Client: The target is the XRE-family helix-turn-helix domain of a Staphylococcaceae DNA-binding transcriptional regulator: MESFSNSKLKSNLSIILYHFRIEYNLTRKAMASILSISLNALTSIENGKSTPTLETLYKYALNFDTTISKIIERAENYE

The starting nanobody, numbered sequentially rather than by an antibody scheme, is: DVQLQASGGGSVQAGGSLRLSCVASQNLDRFVLLGWYRQVPGSQRERVALILRGRIFYAGSVEGRFTISRDNAKNSIYLQMNNLKPEDSAVYYCRAVNDGSYWGQGTQVTVSS

Predicted structure:
Amino acid sequence: MESFSNSKLKSNLSIILYHFRIEYNLTRKAMASILSISLNALTSIENGKSTPTLETLYKYALNFDTTISKIIERAENYE
Amino acid sequence: DVQLQASGGGSVQAGGSLRLSCVASQNLDRFVLLGWYRQVPGSQRERVALILRGRIFYAGSVEGRFTISRDNAKNSIYLQMNNLKPEDSAVYYCRAVNDGSYWGQGTQVTVSS
Repeated sequence: MESFSNSKLKSNLSIILYHFRIEYNLTRKAMASILSISLNALTSIENGKSTPTLETLYKYALNFDTTISKIIERAENYE
Repeated sequence: DVQLQASGGGSVQAGGSLRLSCVASQNLDRFVLLGWYRQVPGSQRERVALILRGRIFYAGSVEGRFTISRDNAKNSIYLQMNNLKPEDSAVYYCRAVNDGSYWGQGTQVTVSS
């Protein structure tokens, strides 16, 4: 099994969540409004500068056809 | 300055149908997301059905039973709910999102067994 680091998970989350927004052709401003988070928070997450909280991941699950576990699974398996 | 008025709720027996309506004060094409959410007291609002950039998404629990639609001429969004179950009982809220997020006042749906 390959080892998996916290920094790799943070980087993969930023990539997965960025592509999730792009798939729906949404601006960051619109996505932030859907998720009820600040534009700065979303920008920091998508640029890999901050790790999304569980609460933030739950907001993706509340508003989209996904789950926290699916997001984490994709981030863990992203290559 | 965006107003949404939801209506059409009521009481029905299990297996019955209801159609919810939501009238927006602006043209629906101004929004990237239009949809319906529901809330049971003590819980968070949950997604029921969305039109997002023209793509339609349903919660798994309602897929095949509920249909979201829109009528741009009437600035209206609809939720046709068929084969209703007691677990569908909730306050239903319509939502519209552009750079801001706007909610209707809600309409109560009660399904008795």

Where do they meet?

Consultant: The target offers hydrophobic side chains at Tyr24, Leu26, Ile34 and Phe64, among polar ones such as Glu23, Asn25, Lys29, Ser33, Asn63 and Asp65. The nanobody meets them with all three CDR loops and part of its framework. Every structure and binding change here is a computed prediction, not a measurement. Each design builds on the best so far, the incumbent.

Client: What happens with Arg95 to Ser in CDR3, together with Ser101 to Gln?

Consultant: The pair is predicted to diminish binding sharply. Arg95 lies against the target's Ile34 and hydrogen-bonds to Asn63 and the backbone of Ser33 and Ile34, while the binder's Ser101 only grazes Ser33. The variant has no reliable placement. Serine probably cannot reach arginine's partners, though the two substitutions are not separated.

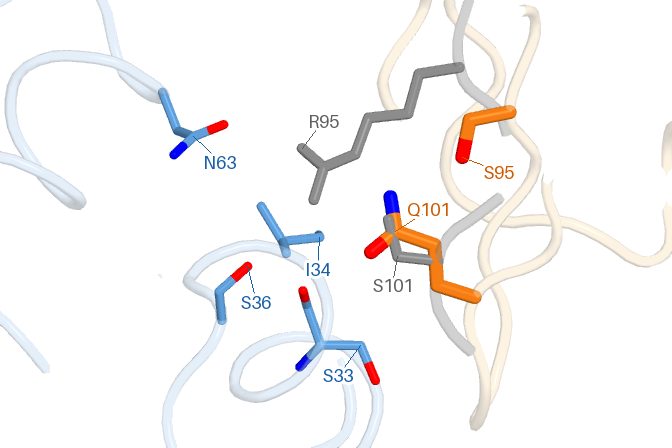
Arg95 to Ser and Ser101 to Gln near target Ser33, Ile34 and Asn63, with old side chains gray, new ones orange and target residues blue. Throughout, dashed lines are the polar contacts of just the one model drawn; the text goes by what most predictions agree on, which may be fewer bonds.

Client: And Arg95 to Tyr alone?

Consultant: That is a large predicted loss, with no dependable model of the complex. Tyrosine has bulk, but its rigid ring and lone hydroxyl presumably cannot reproduce the hydrogen bonds of arginine's branched tip.

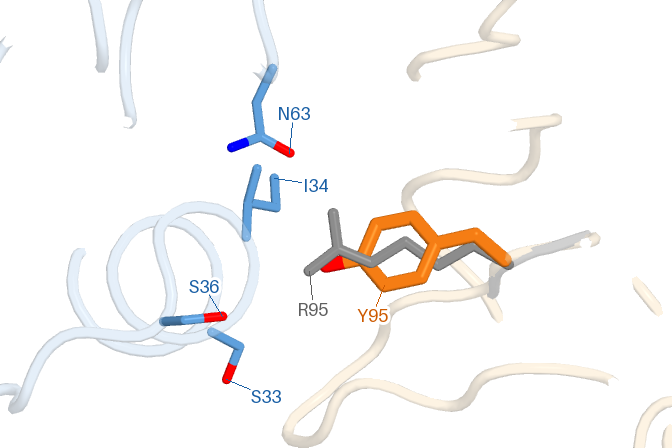
Arg95 to Tyr, overlaid on the earlier pose, near target Ser33, Ile34 and Asn63.

Client: What about Leu33 to Pro in CDR1?

Consultant: It is predicted to be severely damaging. Leucine rests against the target's Ile34, whereas the proline variant cannot be positioned with confidence. Proline may both shorten that hydrophobic reach and distort the backbone.

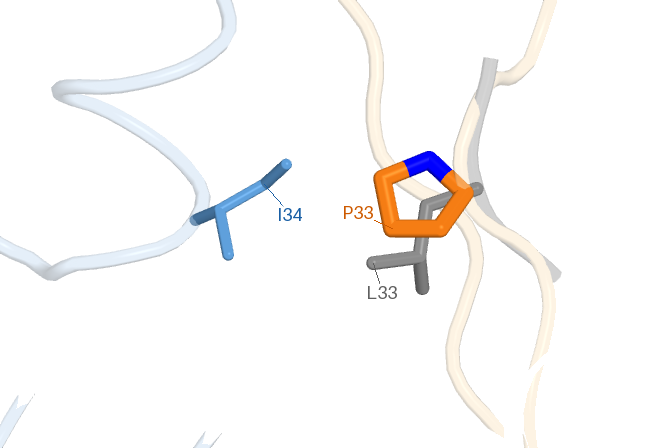
Leu33 to Pro, overlaid on the earlier pose, beside target Ile34.

Client: How does Leu52 to Gly in CDR2 fare?

Consultant: It is expected to be a much weaker binder. Leu52 nestles among the target's Tyr24, Leu26 and Phe64. Glycine has no side chain to fill that hydrophobic space, which may be why no convincing arrangement emerges.

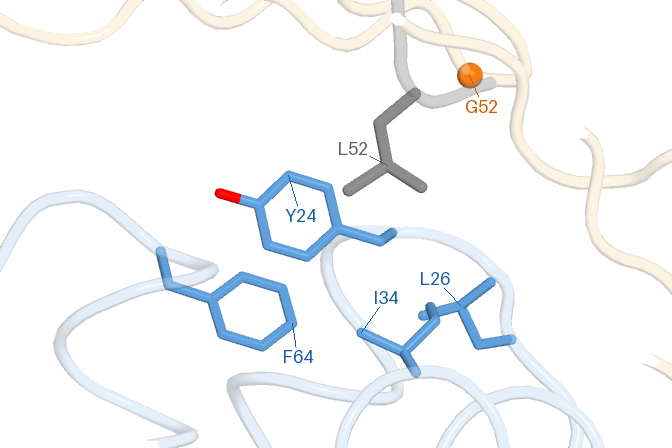
Leu52 to Gly among target Tyr24, Leu26 and Phe64.

Client: And Leu52 to Ile?

Consultant: This is predicted to boost binding. Isoleucine meets the same Tyr24, Leu26 and Phe64 on the target, so its different branching may simply fit better. In the framework, Gln44 gains contact with target Leu62 and Arg47 with target Phe64, while CDR2's Arg55 loses its salt bridge to target Glu23. The Ile52 design becomes the incumbent.

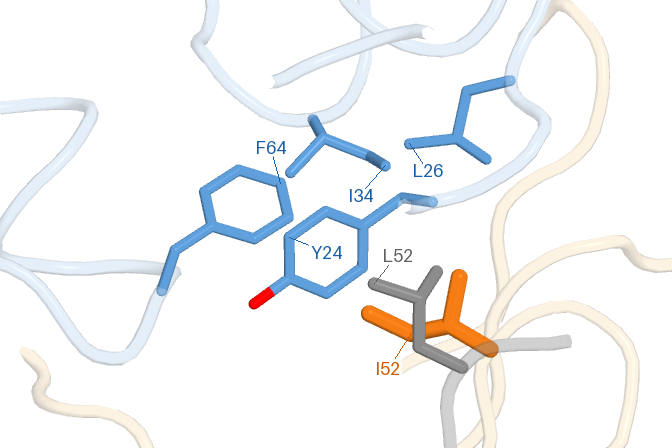
Leu52 to Ile among target Tyr24, Leu26 and Phe64.

Client: What does the neighboring Arg53 to Met do?

Consultant: It is predicted to be tolerated, with essentially no change. In the incumbent, Arg53 leans against the target's Asn25, and methionine touches both Asn25 and Leu26. The positive charge seems dispensable, but the added contact brings no evident benefit, so Arg53 stays.

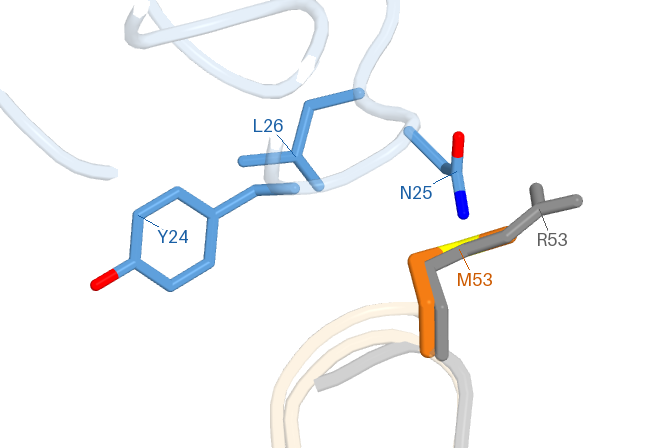
Arg53 to Met beside target Asn25 and Leu26.

Client: How about Leu50 to Gln with Phe57 to Tyr, both in CDR2?

Consultant: Together they give a predicted loss. Leu50 hardly reaches the target's Asn63, whereas glutamine hydrogen-bonds to its backbone, and either ring at 57 sits against target Tyr24. However, the framework's Tyr37 loses its hydrogen bond to Asn63, and Gln44 its contact with target Leu62. The new bond may come at the expense of existing ones, though neither substitution can be blamed alone.

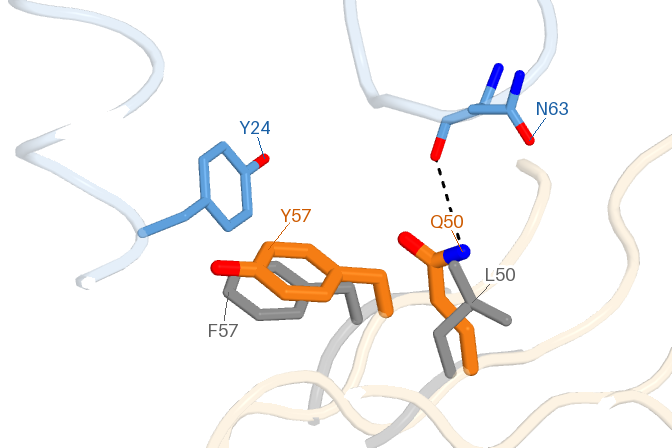
Leu50 to Gln and Phe57 to Tyr near target Tyr24 and Asn63.

Client: What comes of Asp99 to Trp in CDR3?

Consultant: It is predicted to diminish binding greatly. The incumbent's Asp99 forms a salt bridge with the target's Lys29. Tryptophan still touches that lysine and keeps the backbone hydrogen bond to target Ser33, which the binder's Val97 now also contacts. But the charge pairing is gone, suggesting that bulk is a poor replacement for an acid here.

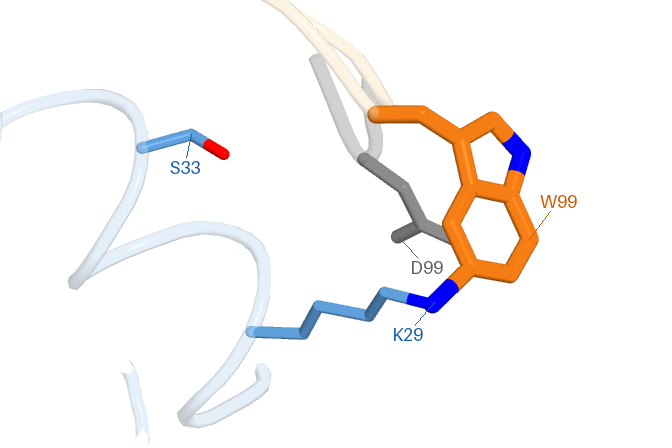
Asp99 to Trp beside target Lys29 and Ser33.

Client: And Leu33 to Phe?

Consultant: Predicted binding is about the same. The ring preserves leucine's contact with the target's Ile34 and extends to Phe64. There appears to be room for a larger hydrophobic side chain, but no reward for it, and the incumbent keeps Leu33.

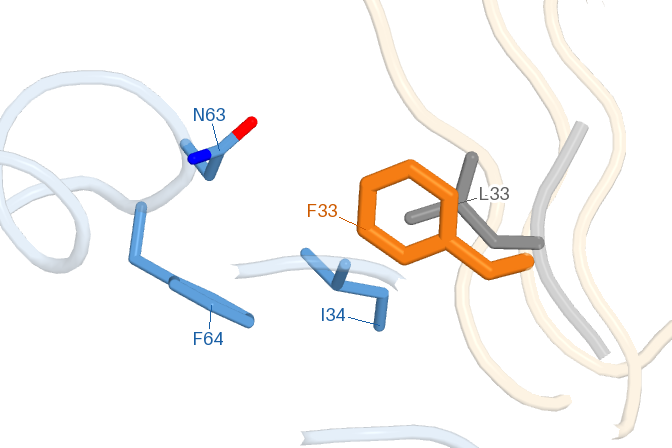
Leu33 to Phe near target Ile34 and Phe64.

Client: What if Arg95 to Tyr comes with Val97 to Leu?

Consultant: The combination is predicted to be heavily damaging. Both original CDR3 residues contact the target's Ile34, with Arg95 adding its hydrogen bonds, and the variant's placement is uncertain. Tyr95 alone has the same effect on the starting design, so we learn little about Leu97 except that it offers no rescue.

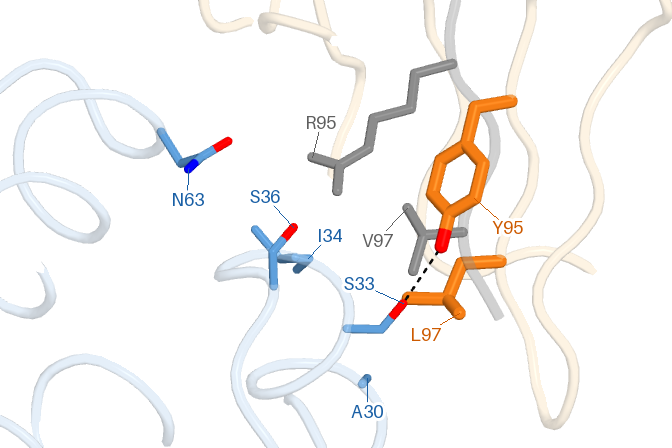
Arg95 to Tyr and Val97 to Leu near target Ser33, Ile34 and Asn63.

Client: What is the outcome of Phe57 to Met?

Consultant: It is a predicted gain. Phenylalanine contacts the target's Tyr24, while methionine touches both Tyr24 and Phe64. Its flexible chain probably follows this aromatic surface better than a rigid ring does. The incumbent now carries Ile52 and Met57.

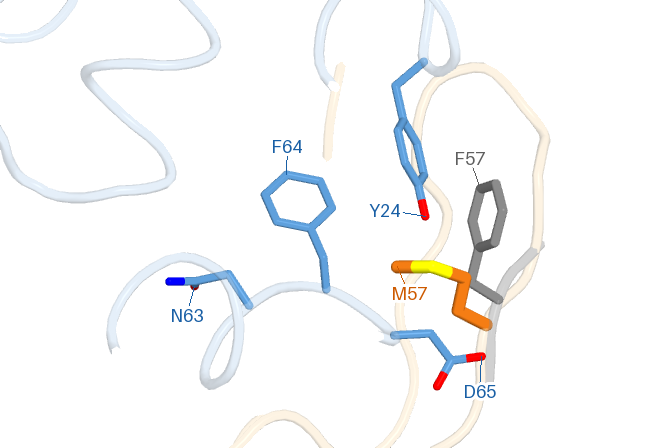
Phe57 to Met near target Tyr24 and Phe64.

Client: What about Met57 back to Phe, along with Arg95 to Ile?

Consultant: That design is expected to be a far weaker binder, with no trustworthy complex. The reversal may forfeit methionine's contact with target Phe64, but the previous incumbent is modelled well with Phe57 and differs only at 95. That points to isoleucine, whose side chain cannot hydrogen-bond to the target's Ser33, Ile34 or Asn63.

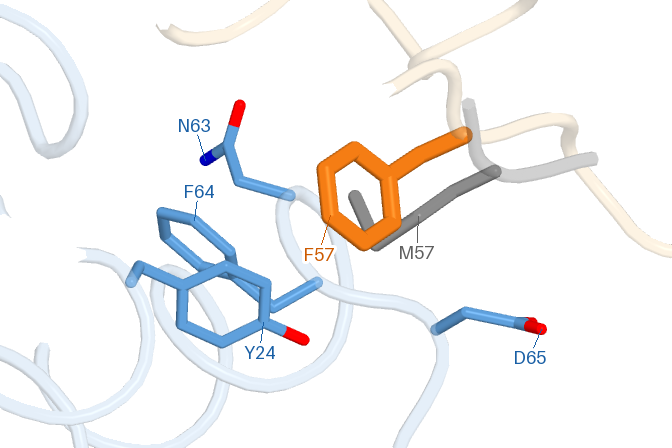
Met57 to Phe near target Tyr24, Asn63, Phe64 and Asp65.

Client: And Leu33 to Gly with Arg53 to Ile?

Consultant: They bring a steep predicted loss. In this incumbent, Leu33 touches the target's Ile34 and Arg53 hydrogen-bonds to the backbone of target Asn25. Neither new side chain can do the same, and no clear binding arrangement results. Since position 53 accepts methionine, I suspect the glycine more, but that is an inference.

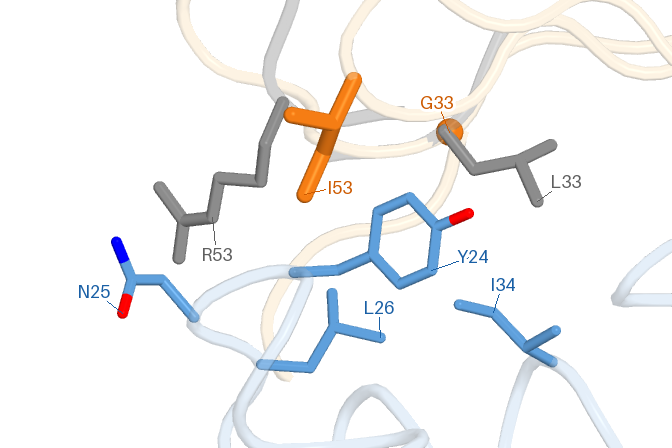
Leu33 to Gly and Arg53 to Ile near target Asn25, Leu26 and Ile34.

Client: How does Leu50 to Gln do alongside Ser101 to Thr?

Consultant: This is predicted to diminish binding substantially. Gln50, like leucine, only skims the target's Asn63. Thr101 turns serine's faint contact with target Ser33 into a hydrogen bond, and Met57 reaches target Asp65. But the binder's Tyr37 loses its hydrogen bond to Asn63, Arg47 its contact with Asn63, and Asp99 its backbone bond to Ser33. Both Gln50 designs lose the Tyr37 bond, which casts suspicion on glutamine without isolating it.

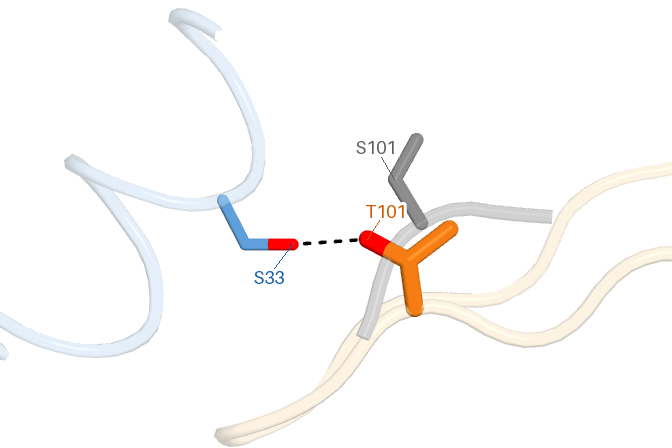
Ser101 to Thr beside target Ser33.

Client: What about Val32 to Leu in CDR1?

Consultant: It is predicted to be damaging. Both side chains contact the target's Leu26, and the binder's Met57 gains a contact with target Asp65, so the contacts do not explain the result. Leucine may be a little too long for the space.

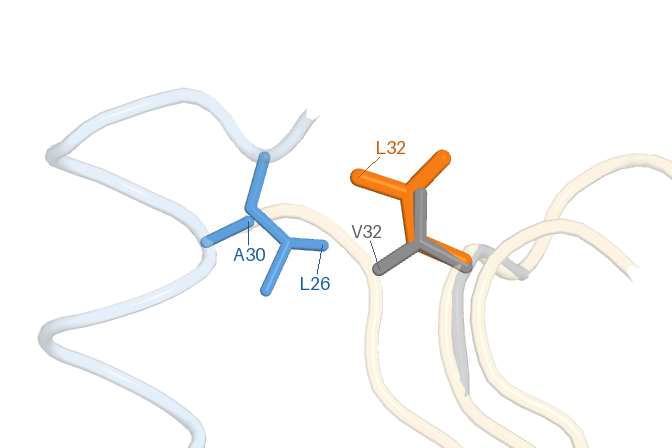
Val32 to Leu near target Leu26 and Ala30.

Client: And Leu33 to Val with CDR2's Arg55 to Trp?

Consultant: Expect a much weaker binder, whose position on the target is unresolved. Arg55 lies along the target's Tyr24 and hydrogen-bonds to the backbone of Glu23, a role tryptophan may fill poorly. Valine may also fall short of target Ile34, which Leu33 reaches. Either or both could be responsible.

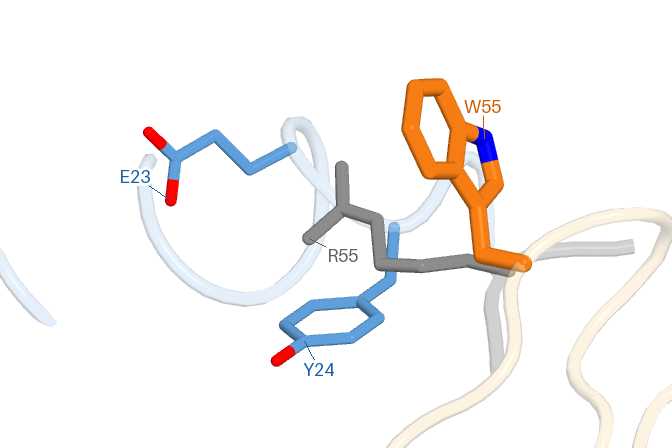
Arg55 to Trp, overlaid on the earlier pose, beside target Glu23 and Tyr24.

Client: What happens with Leu50 to Val and Arg53 to Asn?

Consultant: The pair is predicted to be advantageous. Valine, like leucine, only brushes the target's Asn63. Arg53 hydrogen-bonds to the backbone of target Asn25, while asparagine bonds to the backbone of both Tyr24 and Asn25. The binder's Met57 also reaches target Asp65, and its Val97 target Ser33. A compact amide plausibly suits this stretch of backbone, though the credit cannot be divided. Both substitutions join the incumbent.

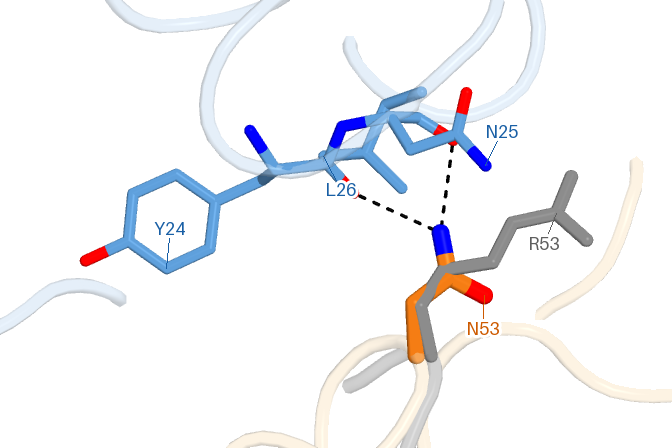
Arg53 to Asn beside target Tyr24, Asn25 and Leu26.

Client: Which design is best overall?

Consultant: That one, carrying Val50, Ile52, Asn53 and Met57. Its interface is confidently modelled, and it is expected to be a far stronger binder than the start: DVQLQASGGGSVQAGGSLRLSCVASQNLDRFVLLGWYRQVPGSQRERVAVIINGRIMYAGSVEGRFTISRDNAKNSIYLQMNNLKPEDSAVYYCRAVNDGSYWGQGTQVTVSS

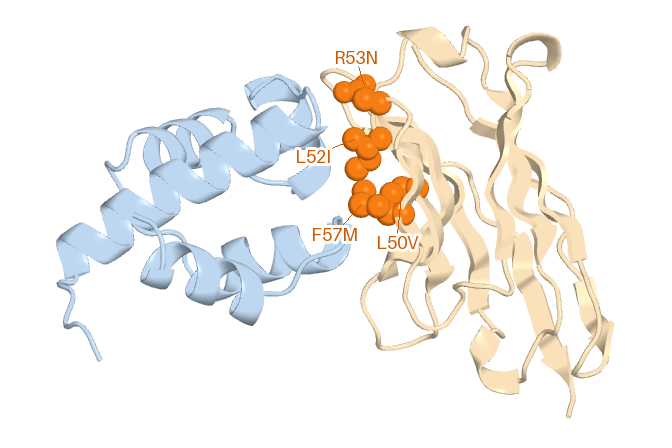
The final complex, with the target pale blue, the binder pale orange and the side chains that differ from the start as orange spheres.

Client: So what does this target want from a binder?

Consultant: The predictions favor well-fitted hydrophobic side chains flanked by polar contacts. The target's Tyr24, Leu26 and Phe64 patch suits the binder's Ile52, with flexible Met57 alongside and small Val32 at Leu26. Target Ile34 is covered by Val97 and a sizable hydrophobic residue at 33, either leucine or phenylalanine.

Among polar positions, they favor Arg95 for its hydrogen bonds to the target's Ser33, Ile34 and Asn63, and an acid at 99 facing target Lys29. The best design also keeps Tyr37 bonded to target Asn63, and Arg47 and Arg55 to target backbone. Position 53 is more permissive, with asparagine favored in company with Val50.

They argue against replacing Arg95, and against Gly52, Pro33, Trp99 and Leu32. Gln50, Gly33, Val33 and Trp55 are suspect, though seen only in pairs. An added contact alone is no sign of predicted gain, especially when established hydrogen bonds or a salt bridge disappear with it.